# Side-chain substitutions in a minibinder against a DPANN response regulator

An aspartate at the end of a β-strand, surrounded by other acidic residues and a lysine, marks the site considered here. The target is a two-component system response regulator from the DPANN group, and the binder is a helical miniprotein of 63 residues. All structures and effects on binding described below are inferred by computation, not observed in experiments.

Target sequence: MHSKIMIVDDEEDTVGLIKTLLKKEGYDVVTASSASECLKRLKEDGIDLILLDILMPEMSGRDLCIKLRKSREPYRGKIIYLSVIELLEYRKKYGKEELQKLNISDYITKPFDNRDLIRRVNAILA

Starting binder sequence: DMLEDLFKKLAGAQAEIAELRKNLGSAENRRKFRKAQATEMWTKRGIKKEEKRQARQQKEQNQ

A model of the two together, with the target as the first chain:
């Protein structure tokens, strides 16, 4: 009985660090380096939480999130954004209510503190 | 528009690095310096990703 977390980020060093941290906490971890890979992996297993980078080269994490929530078979699990974009700048561009409308559980800004990341993930999956 | 926000953030981080480099005797300033360096790194990576995404969008529109 292990919560399963998908990390969606195109940067291998970031993915490796977060995967190591989360495995130490007892989570099952899968990874996707792109929006396309994320969609493919979601067909394979139940995912409890997606950690989702916003700035990705192929499709932005925001566009992916919209697709995940508004598709014919929507992803119903939890999503945390992980981004260099400041939360205030995100809200200014997309509106104050968008995070709630997309059911985003938390917004973590890069750079992040490792212990703070773990605390926030634990809080969401508790 | 996204790129302009990211370039502004980059310039801010670079200015902070330059200022903090003048006084690294303080533990607090060393912590701020390391954080500013991380911000610079992440922002540069973000700029590259966004440039790549916009270039891909332009290519797809031309097809």
């Amino acid at each position: 009985m292990h919560s399963k977390i998908m990390i969606v980020d195109d940067e291998e060093d970031t993915v490796g660090l977060i995967k190591t941290l989360l495995k130490k906490e007892g989570y099952d971890v899968v990874t996707a380096s792109s929006a396309s890979e994320c969609l493919k992996r979601l067909k394979e297993d139940g995912i409890d939480l997606i950690l989702l980078d916003i700035l990705m080269p192929e499709m932005s994490g925001r566009d992916l999130c919209i697709k995940l929530r508004k598709s014919r078979e929507p992803y119903r699990g939890k999503i945390i954004y992980l981004s260099v974009i400041e939360l205030l700048e995100y809200r200014k561009k997309y509106g104050k209510e968008e995070l709630q409308k997309l059911n985003i559980s938390d917004y973590i800004t890069k750079p992040f503190d490792n212990r703070d990341l773990i605390r926030r993930v634990n809080a969401i999956l508790a | 528009d996204m790129l302009e926000d990211l370039f502004k953030k980059l310039a801010g981080a670079q200015a902070e690095i330059a200022e903090l480099r003048k006084n690294l005797g303080s533990a607090e300033n060393r912590r701020k310096f390391r954080k500013a360096q991380a911000t610079e790194m992440w922002t540069k990576r973000g700029i590259k990703k966004e440039e790549k995404r916009q270039a891909r969008q332009q290519k797809e529109q031309n097809q």

The aspartate is target D53. In the starting design, K49 on binder helix 2 forms salt bridges with it and with target D9, D10 and E11, while binder R45 pairs with target E11 and D13. Helix 2 stretches from the target loop containing P111 to the one containing P57. On helix 1, binder M2 and L6 meet target L55, and binder K9 reaches target V84 and E86.

Each design is made from, and compared with, the best one so far, called the template.

## G46A and R56V

Together, G46A and R56V in helix 2 are predicted to destabilize the complex. In the template, binder G46 grazes target L55 and binder R56 rests against target E58. The variant cannot be placed reliably on the target, so its contacts are unknown. There may be too little room for a methyl group at position 46, but the effects of the two substitutions cannot be separated. Neither is kept.

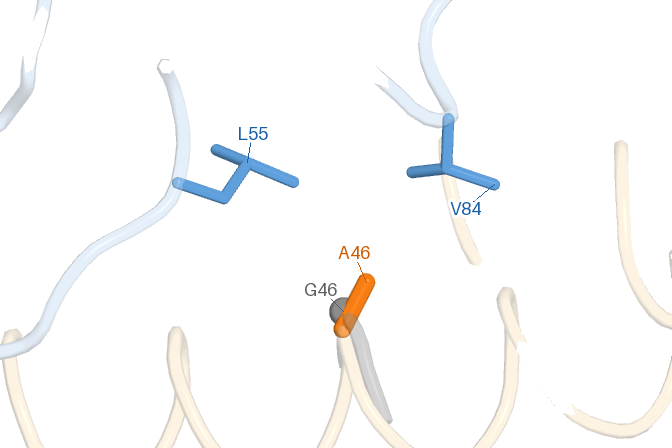
G46A near target L55 and V84, with the old side chain in gray, the new one in orange and target residues in blue. The close-ups each come from a single predicted structure, whose polar contacts are dashed; the description keeps to bonds found in a majority of the models.

## R53Y

The helix 2 substitution R53Y is expected to enhance affinity. Arginine contacts only target P57. Tyrosine lies against P57, S60 and D63, hydrogen bonds to D63 and makes a main-chain hydrogen bond with P57. Its broad ring probably covers this surface better than a flexible chain does, offsetting the loss of packing between binder K9 and target E86. This design becomes the template.

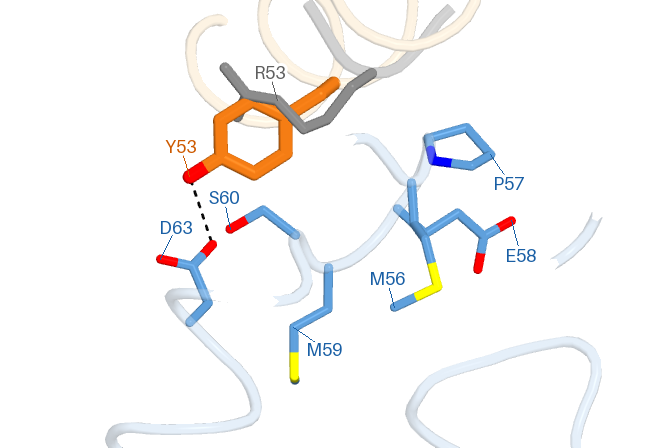
R53Y beside target P57, S60 and D63.

## L6F

In helix 1, L6F is computed to be unfavorable. Leucine fits against target L55 and I85, whereas the phenylalanine design yields no dependable bound structure. Both side chains are hydrophobic, so the larger, more rigid ring may simply be a poor match in shape. Leucine stays.

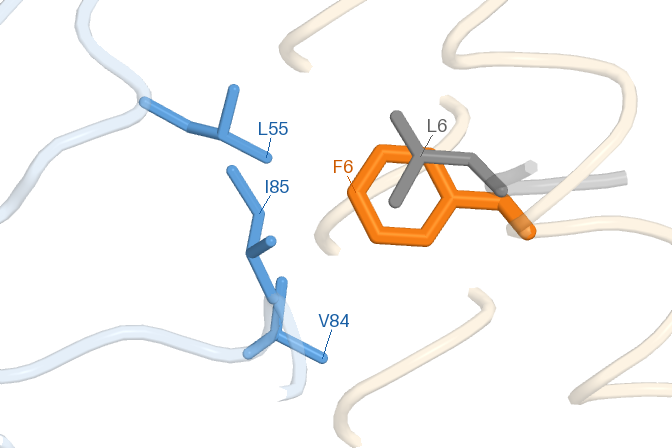
L6F near target L55, V84 and I85.

## Y53A

The Y53A design underperforms in silico. Alanine only brushes target P57, giving up the tyrosine's packing and hydrogen bonds. Elsewhere, binder L6 loses target L55 and binder K52 loses P57, although binder K9 again packs against target E86. A methyl group seems too small to seat this end of the helix, and Y53 is retained.

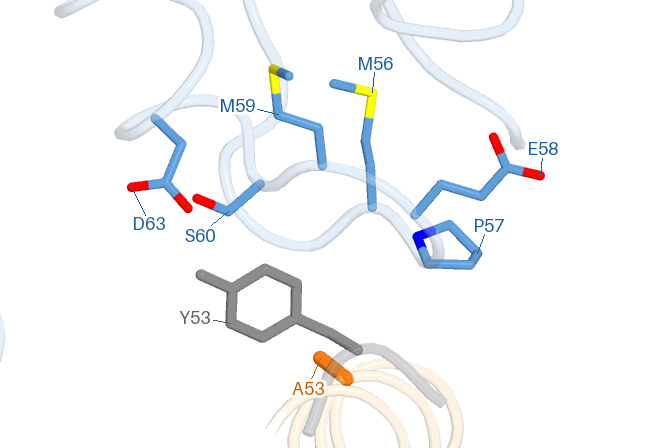
Y53A beside target P57, S60 and D63.

## W42V

W42V, in helix 2, is predicted to stabilize the complex. Tryptophan contacts target T14, V84, K110 and P111, of which valine keeps only V84 and K110. Farther along, binder Y53 gains packing against target M59. The local losses do not explain the improvement, but removing a bulky indole may let the helix settle more comfortably. V42 is carried forward.

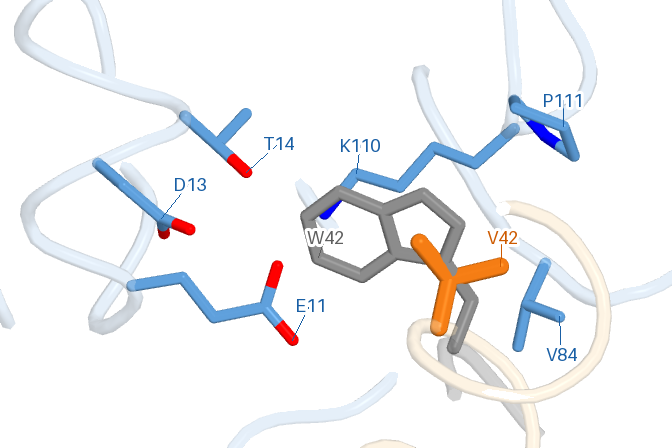
W42V among target T14, V84, K110 and P111.

## D5I

The helix 1 substitution D5I is computed to be favorable. Aspartate lies against target E89, bringing negative charges close together. Isoleucine keeps the contact without the charge and can rest on the glutamate's methylene groups. Relief of repulsion is the likely benefit, and I5 joins the template.

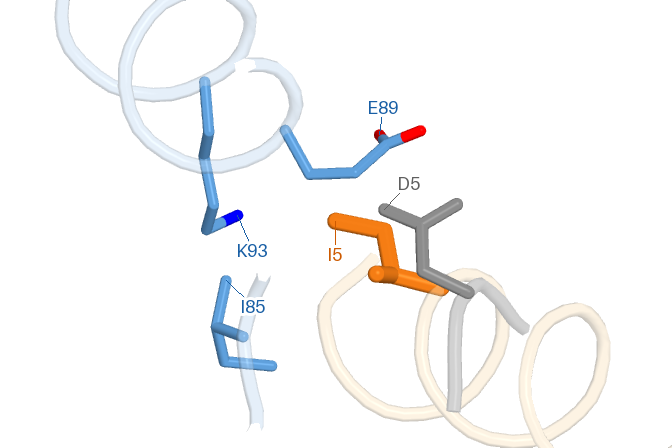
D5I near target I85, E89 and K93.

## K52Y

K52Y is expected to reduce affinity. At this helix 2 position, lysine and tyrosine both lean on target P57, so the contacts offer no clear reason. The lysine's positive charge may be useful near such an acidic surface. The template keeps K52.

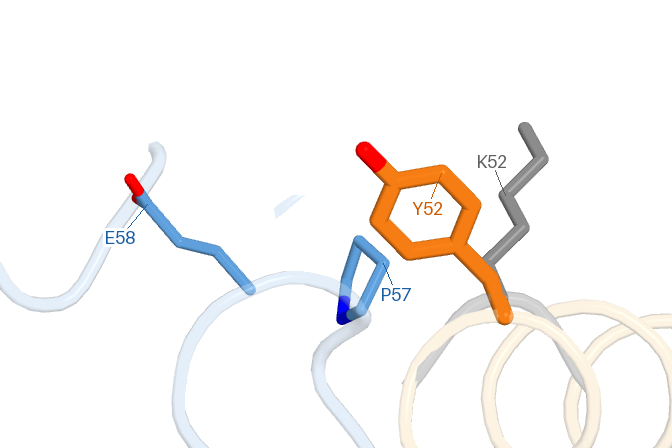
K52Y next to target P57 and E58.

## Y53F

Y53F leaves predicted affinity about the same. Phenylalanine preserves packing against target P57, M59 and S60 but lacks the hydroxyl that bonds to D63. The salt bridge from binder R45 to target E11 also disappears. The comparison suggests that the ring supplies most of tyrosine's benefit. With no advantage to the change, Y53 remains.

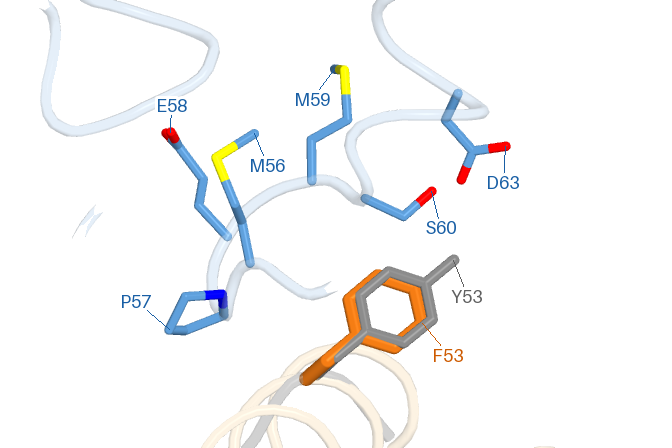
Y53F beside target P57, M59, S60 and D63.

## K9V and Y53R

Combining K9V with Y53R is predicted to destabilize the complex greatly. In helix 1, K9 packs against target V84, hydrogen bonds to its backbone and forms a salt bridge with target E86. The short, uncharged valine makes no lasting contact. In helix 2, arginine keeps target P57 but gives up M59, S60 and D63.

Both helices thus lose interactions at once. Arginine has already ranked below tyrosine here, so the large decline cannot be assigned to K9V alone. The template is unchanged.

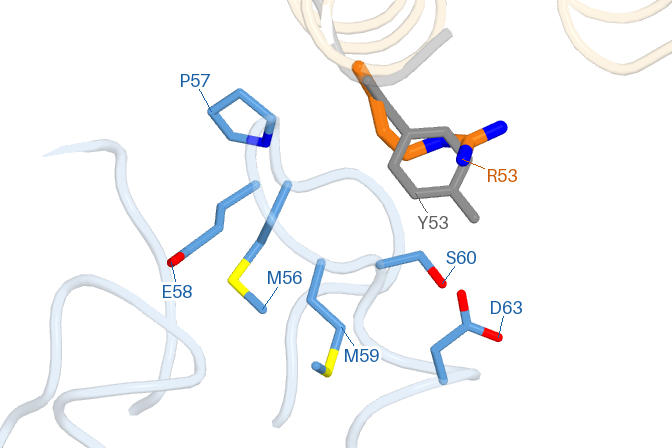
Y53R beside target P57, M59, S60 and D63.

## E50M

E50M, in helix 2, is computed to be unfavorable. Glutamate and methionine each make only glancing contact with target L55. The differences appear nearby, where binder K49 loses packing against target P57, and binder Y53 against target M59 and S60. The substitution may shift how this stretch of helix meets the loop, and it is set aside.

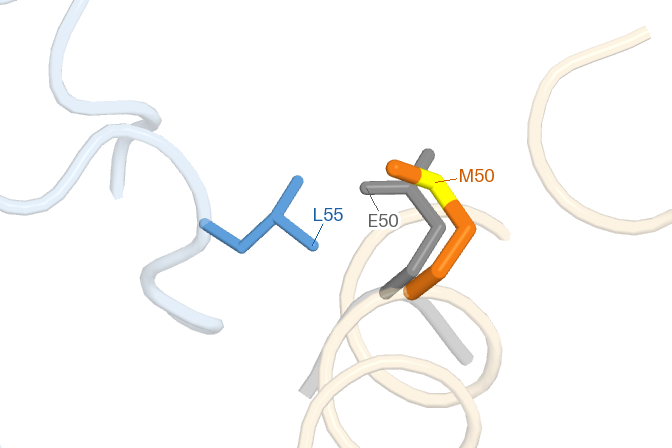
E50M near target L55.

## M2I

The M2I design performs much like the template in silico. Methionine, at the start of helix 1, reaches target L55, I85, K93 and Y94, while the shorter isoleucine reaches just I85 and K93. Partial hydrophobic coverage of this patch appears sufficient. M2 stays in place.

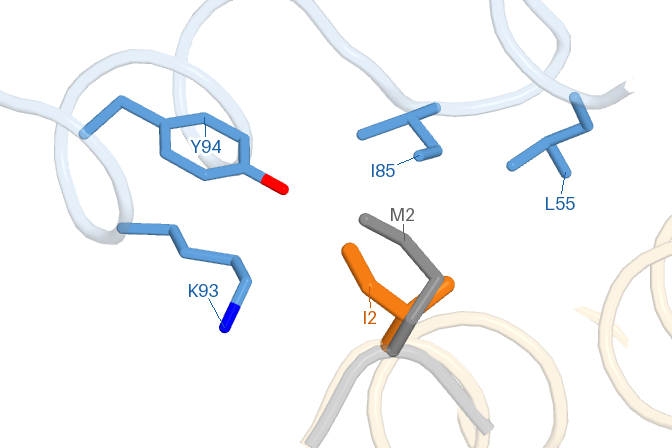
M2I among target L55, I85, K93 and Y94.

## I5V

I5V is computed to be roughly neutral. Valine still rests on target E89, although binder M2 loses contact with target Y94. This supports the inference that avoiding a negative charge matters more at position 5 than the exact size of the side chain. The template retains I5.

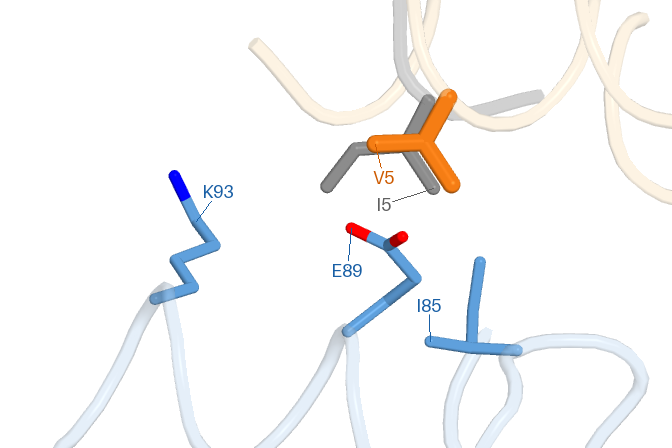
I5V near target I85, E89 and K93.

## E50I

E50I is expected to reduce affinity sharply. Isoleucine packs against target L55, which glutamate only skims, and the surrounding contacts rearrange. Binder L6 trades L55 for target V84, and binder Y53 gains target E58. Binder R45 loses its salt bridge to target E11, and binder K52 parts from target P57.

Both hydrophobic replacements at position 50 therefore disturb other residues. Isoleucine's β-branch may be the harder to accommodate because it puts bulk close to the backbone. E50 is kept.

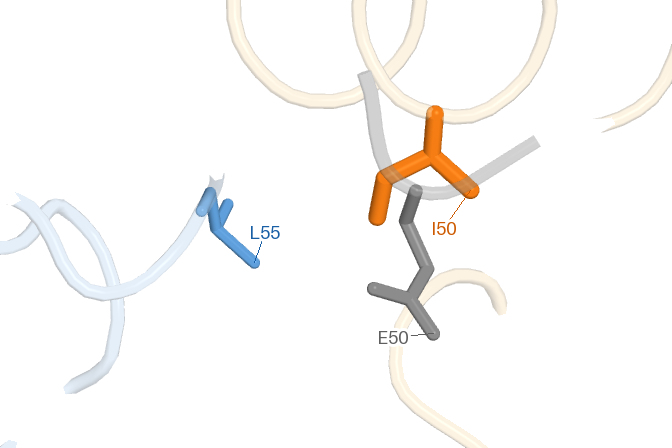
E50I near target L55.

## T39W

The helix 2 substitution T39W underperforms in silico. Despite its size, tryptophan has no more than threonine's marginal contact with target P111. Meanwhile, binder K9 loses its hydrogen bond to the backbone of target V84. The added bulk may disturb the fit without contributing useful packing, and T39 remains.

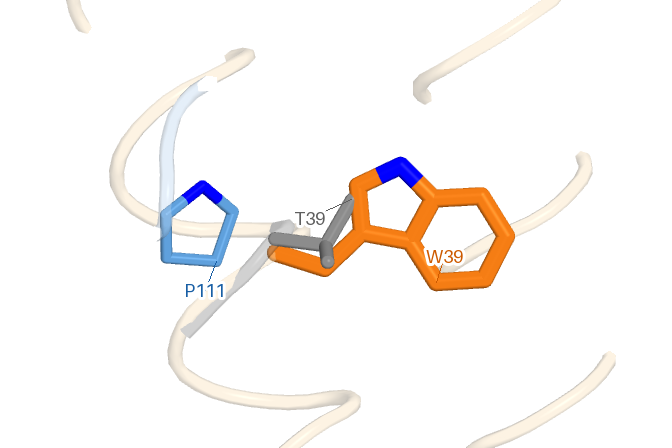
T39W next to target P111.

## T43L

One helical turn later, T43L is predicted to destabilize the complex. Leucine packs against target V84, which threonine scarcely reaches, but binder K9 loses both its packing and its backbone hydrogen bond to that residue. Leucine seems to displace a more valuable interaction than the one it adds. It is not carried forward.

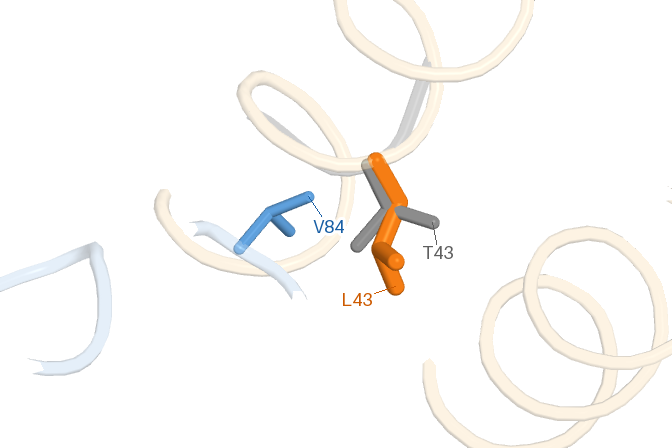
T43L next to target V84.

## R56L

R56L makes no appreciable difference to computed affinity. Late in helix 2, leucine lies against target E58 as arginine does. The arginine forms no salt bridge there, so its aliphatic portion may be what counts. The template still carries R56.

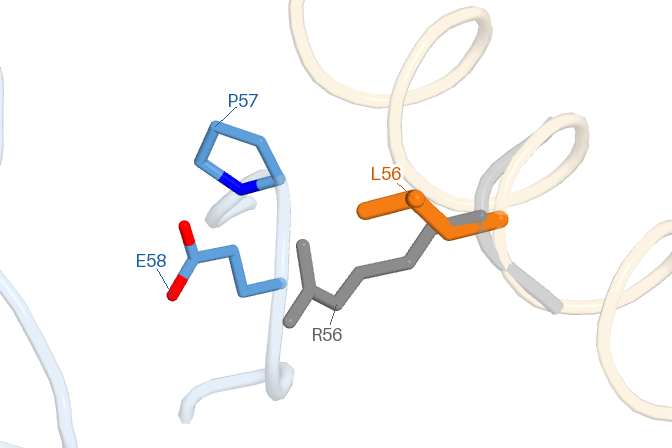
R56L beside target P57 and E58.

## K35W and R56H

The design combining K35W and R56H outperforms the template in silico. Early in helix 2, a lysine that hardly meets target P111 gives way to a tryptophan that packs against P111 and F112. Proline and phenylalanine rings are good partners for a flat indole.

Toward the other end, histidine keeps the packing against target E58 and adds a hydrogen bond to its backbone. Binder Q57 also bonds to that backbone, and binder Y53 gains packing against E58. Either substitution, or both, could account for the improvement, and they enter the template together.

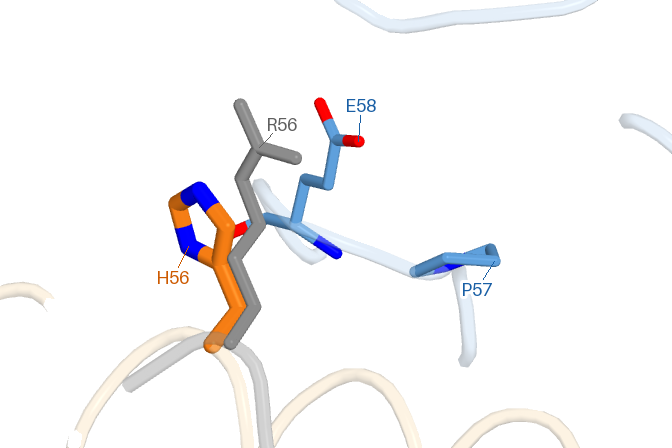
R56H beside target P57 and E58.

## Y53N

Y53N is computed to be unfavorable. In this template, tyrosine covers target E58, M59, S60 and D63 and hydrogen bonds to D63. Asparagine merely grazes target M56, E58 and M59. Binder H56 and Q57 lose their hydrogen bonds to E58, and binder K52 loses target P57, although binder K49 gains packing against target D10 and E11. A small polar group apparently cannot replace the ring, and Y53 is retained.

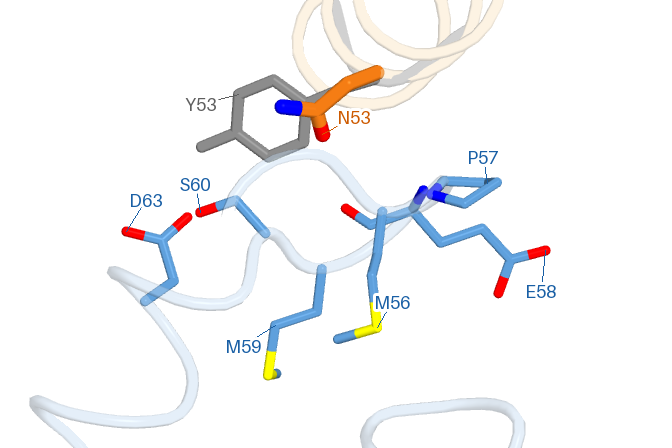
Y53N beside target M56, E58, M59, S60 and D63.

## F33L

F33L is expected to leave affinity essentially unchanged. Neither side chain makes a persistent contact with the target from this helix 2 position, which is consistent with the neutral result. The template keeps F33.

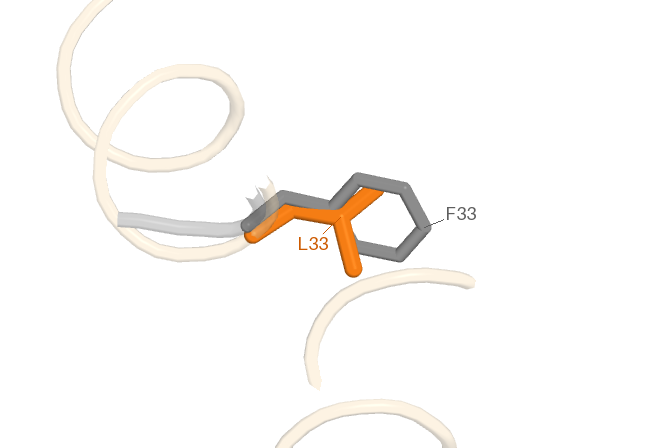
F33L, with no target residue close enough to be drawn.

## D5I, K35W, W42V, R53Y and R56H together

The best design overall is the template produced by K35W and R56H, which also carries D5I, W42V and R53Y. It far outperforms the starting design in silico, and its interface is predicted with confidence.

Final binder sequence: DMLEILFKKLAGAQAEIAELRKNLGSAENRRKFRWAQATEMVTKRGIKKEEKYQAHQQKEQNQ

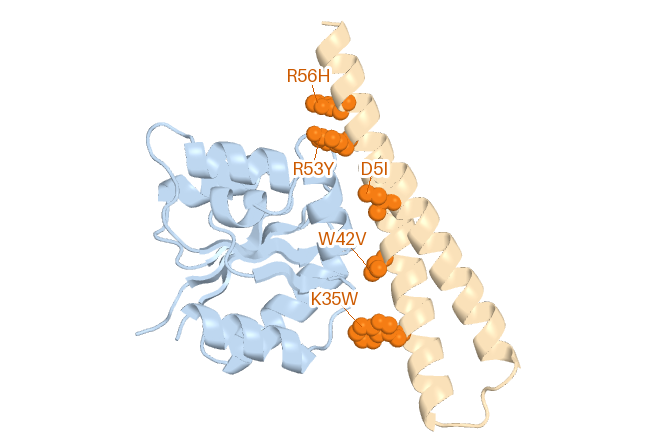
The final complex, with the target in pale blue, the binder in pale orange and side chains that differ from the start as orange spheres.

On binder helix 1, the predictions favor aliphatic or methionine side chains at positions 2 and 6, facing target L55 and I85. Methionine or isoleucine serves at 2, and leucine is preferred to phenylalanine at 6. Position 5 does better with isoleucine or valine than with an acid beside target E89. Lysine at 9 links the helix to target V84 and E86, although it is never varied alone.

On helix 2, binder R45 and K49 supply positive charge to the acidic cluster around target D53, a role inferred from their contacts alone. The predictions favor valine over tryptophan at binder position 42, and an aromatic ring at 53 against the target loop from P57 to S60. As a pair, tryptophan at 35 and histidine at 56 are also favored, engaging target P111 and F112 at one end and the E58 backbone at the other.

The same predictions argue against alanine, asparagine or arginine at binder position 53, tyrosine at 52, hydrophobic replacements for E50, bulkier residues at 39 and 43, and the pairing of G46A with R56V. They favor added packing chiefly where it leaves the surrounding polar interactions intact.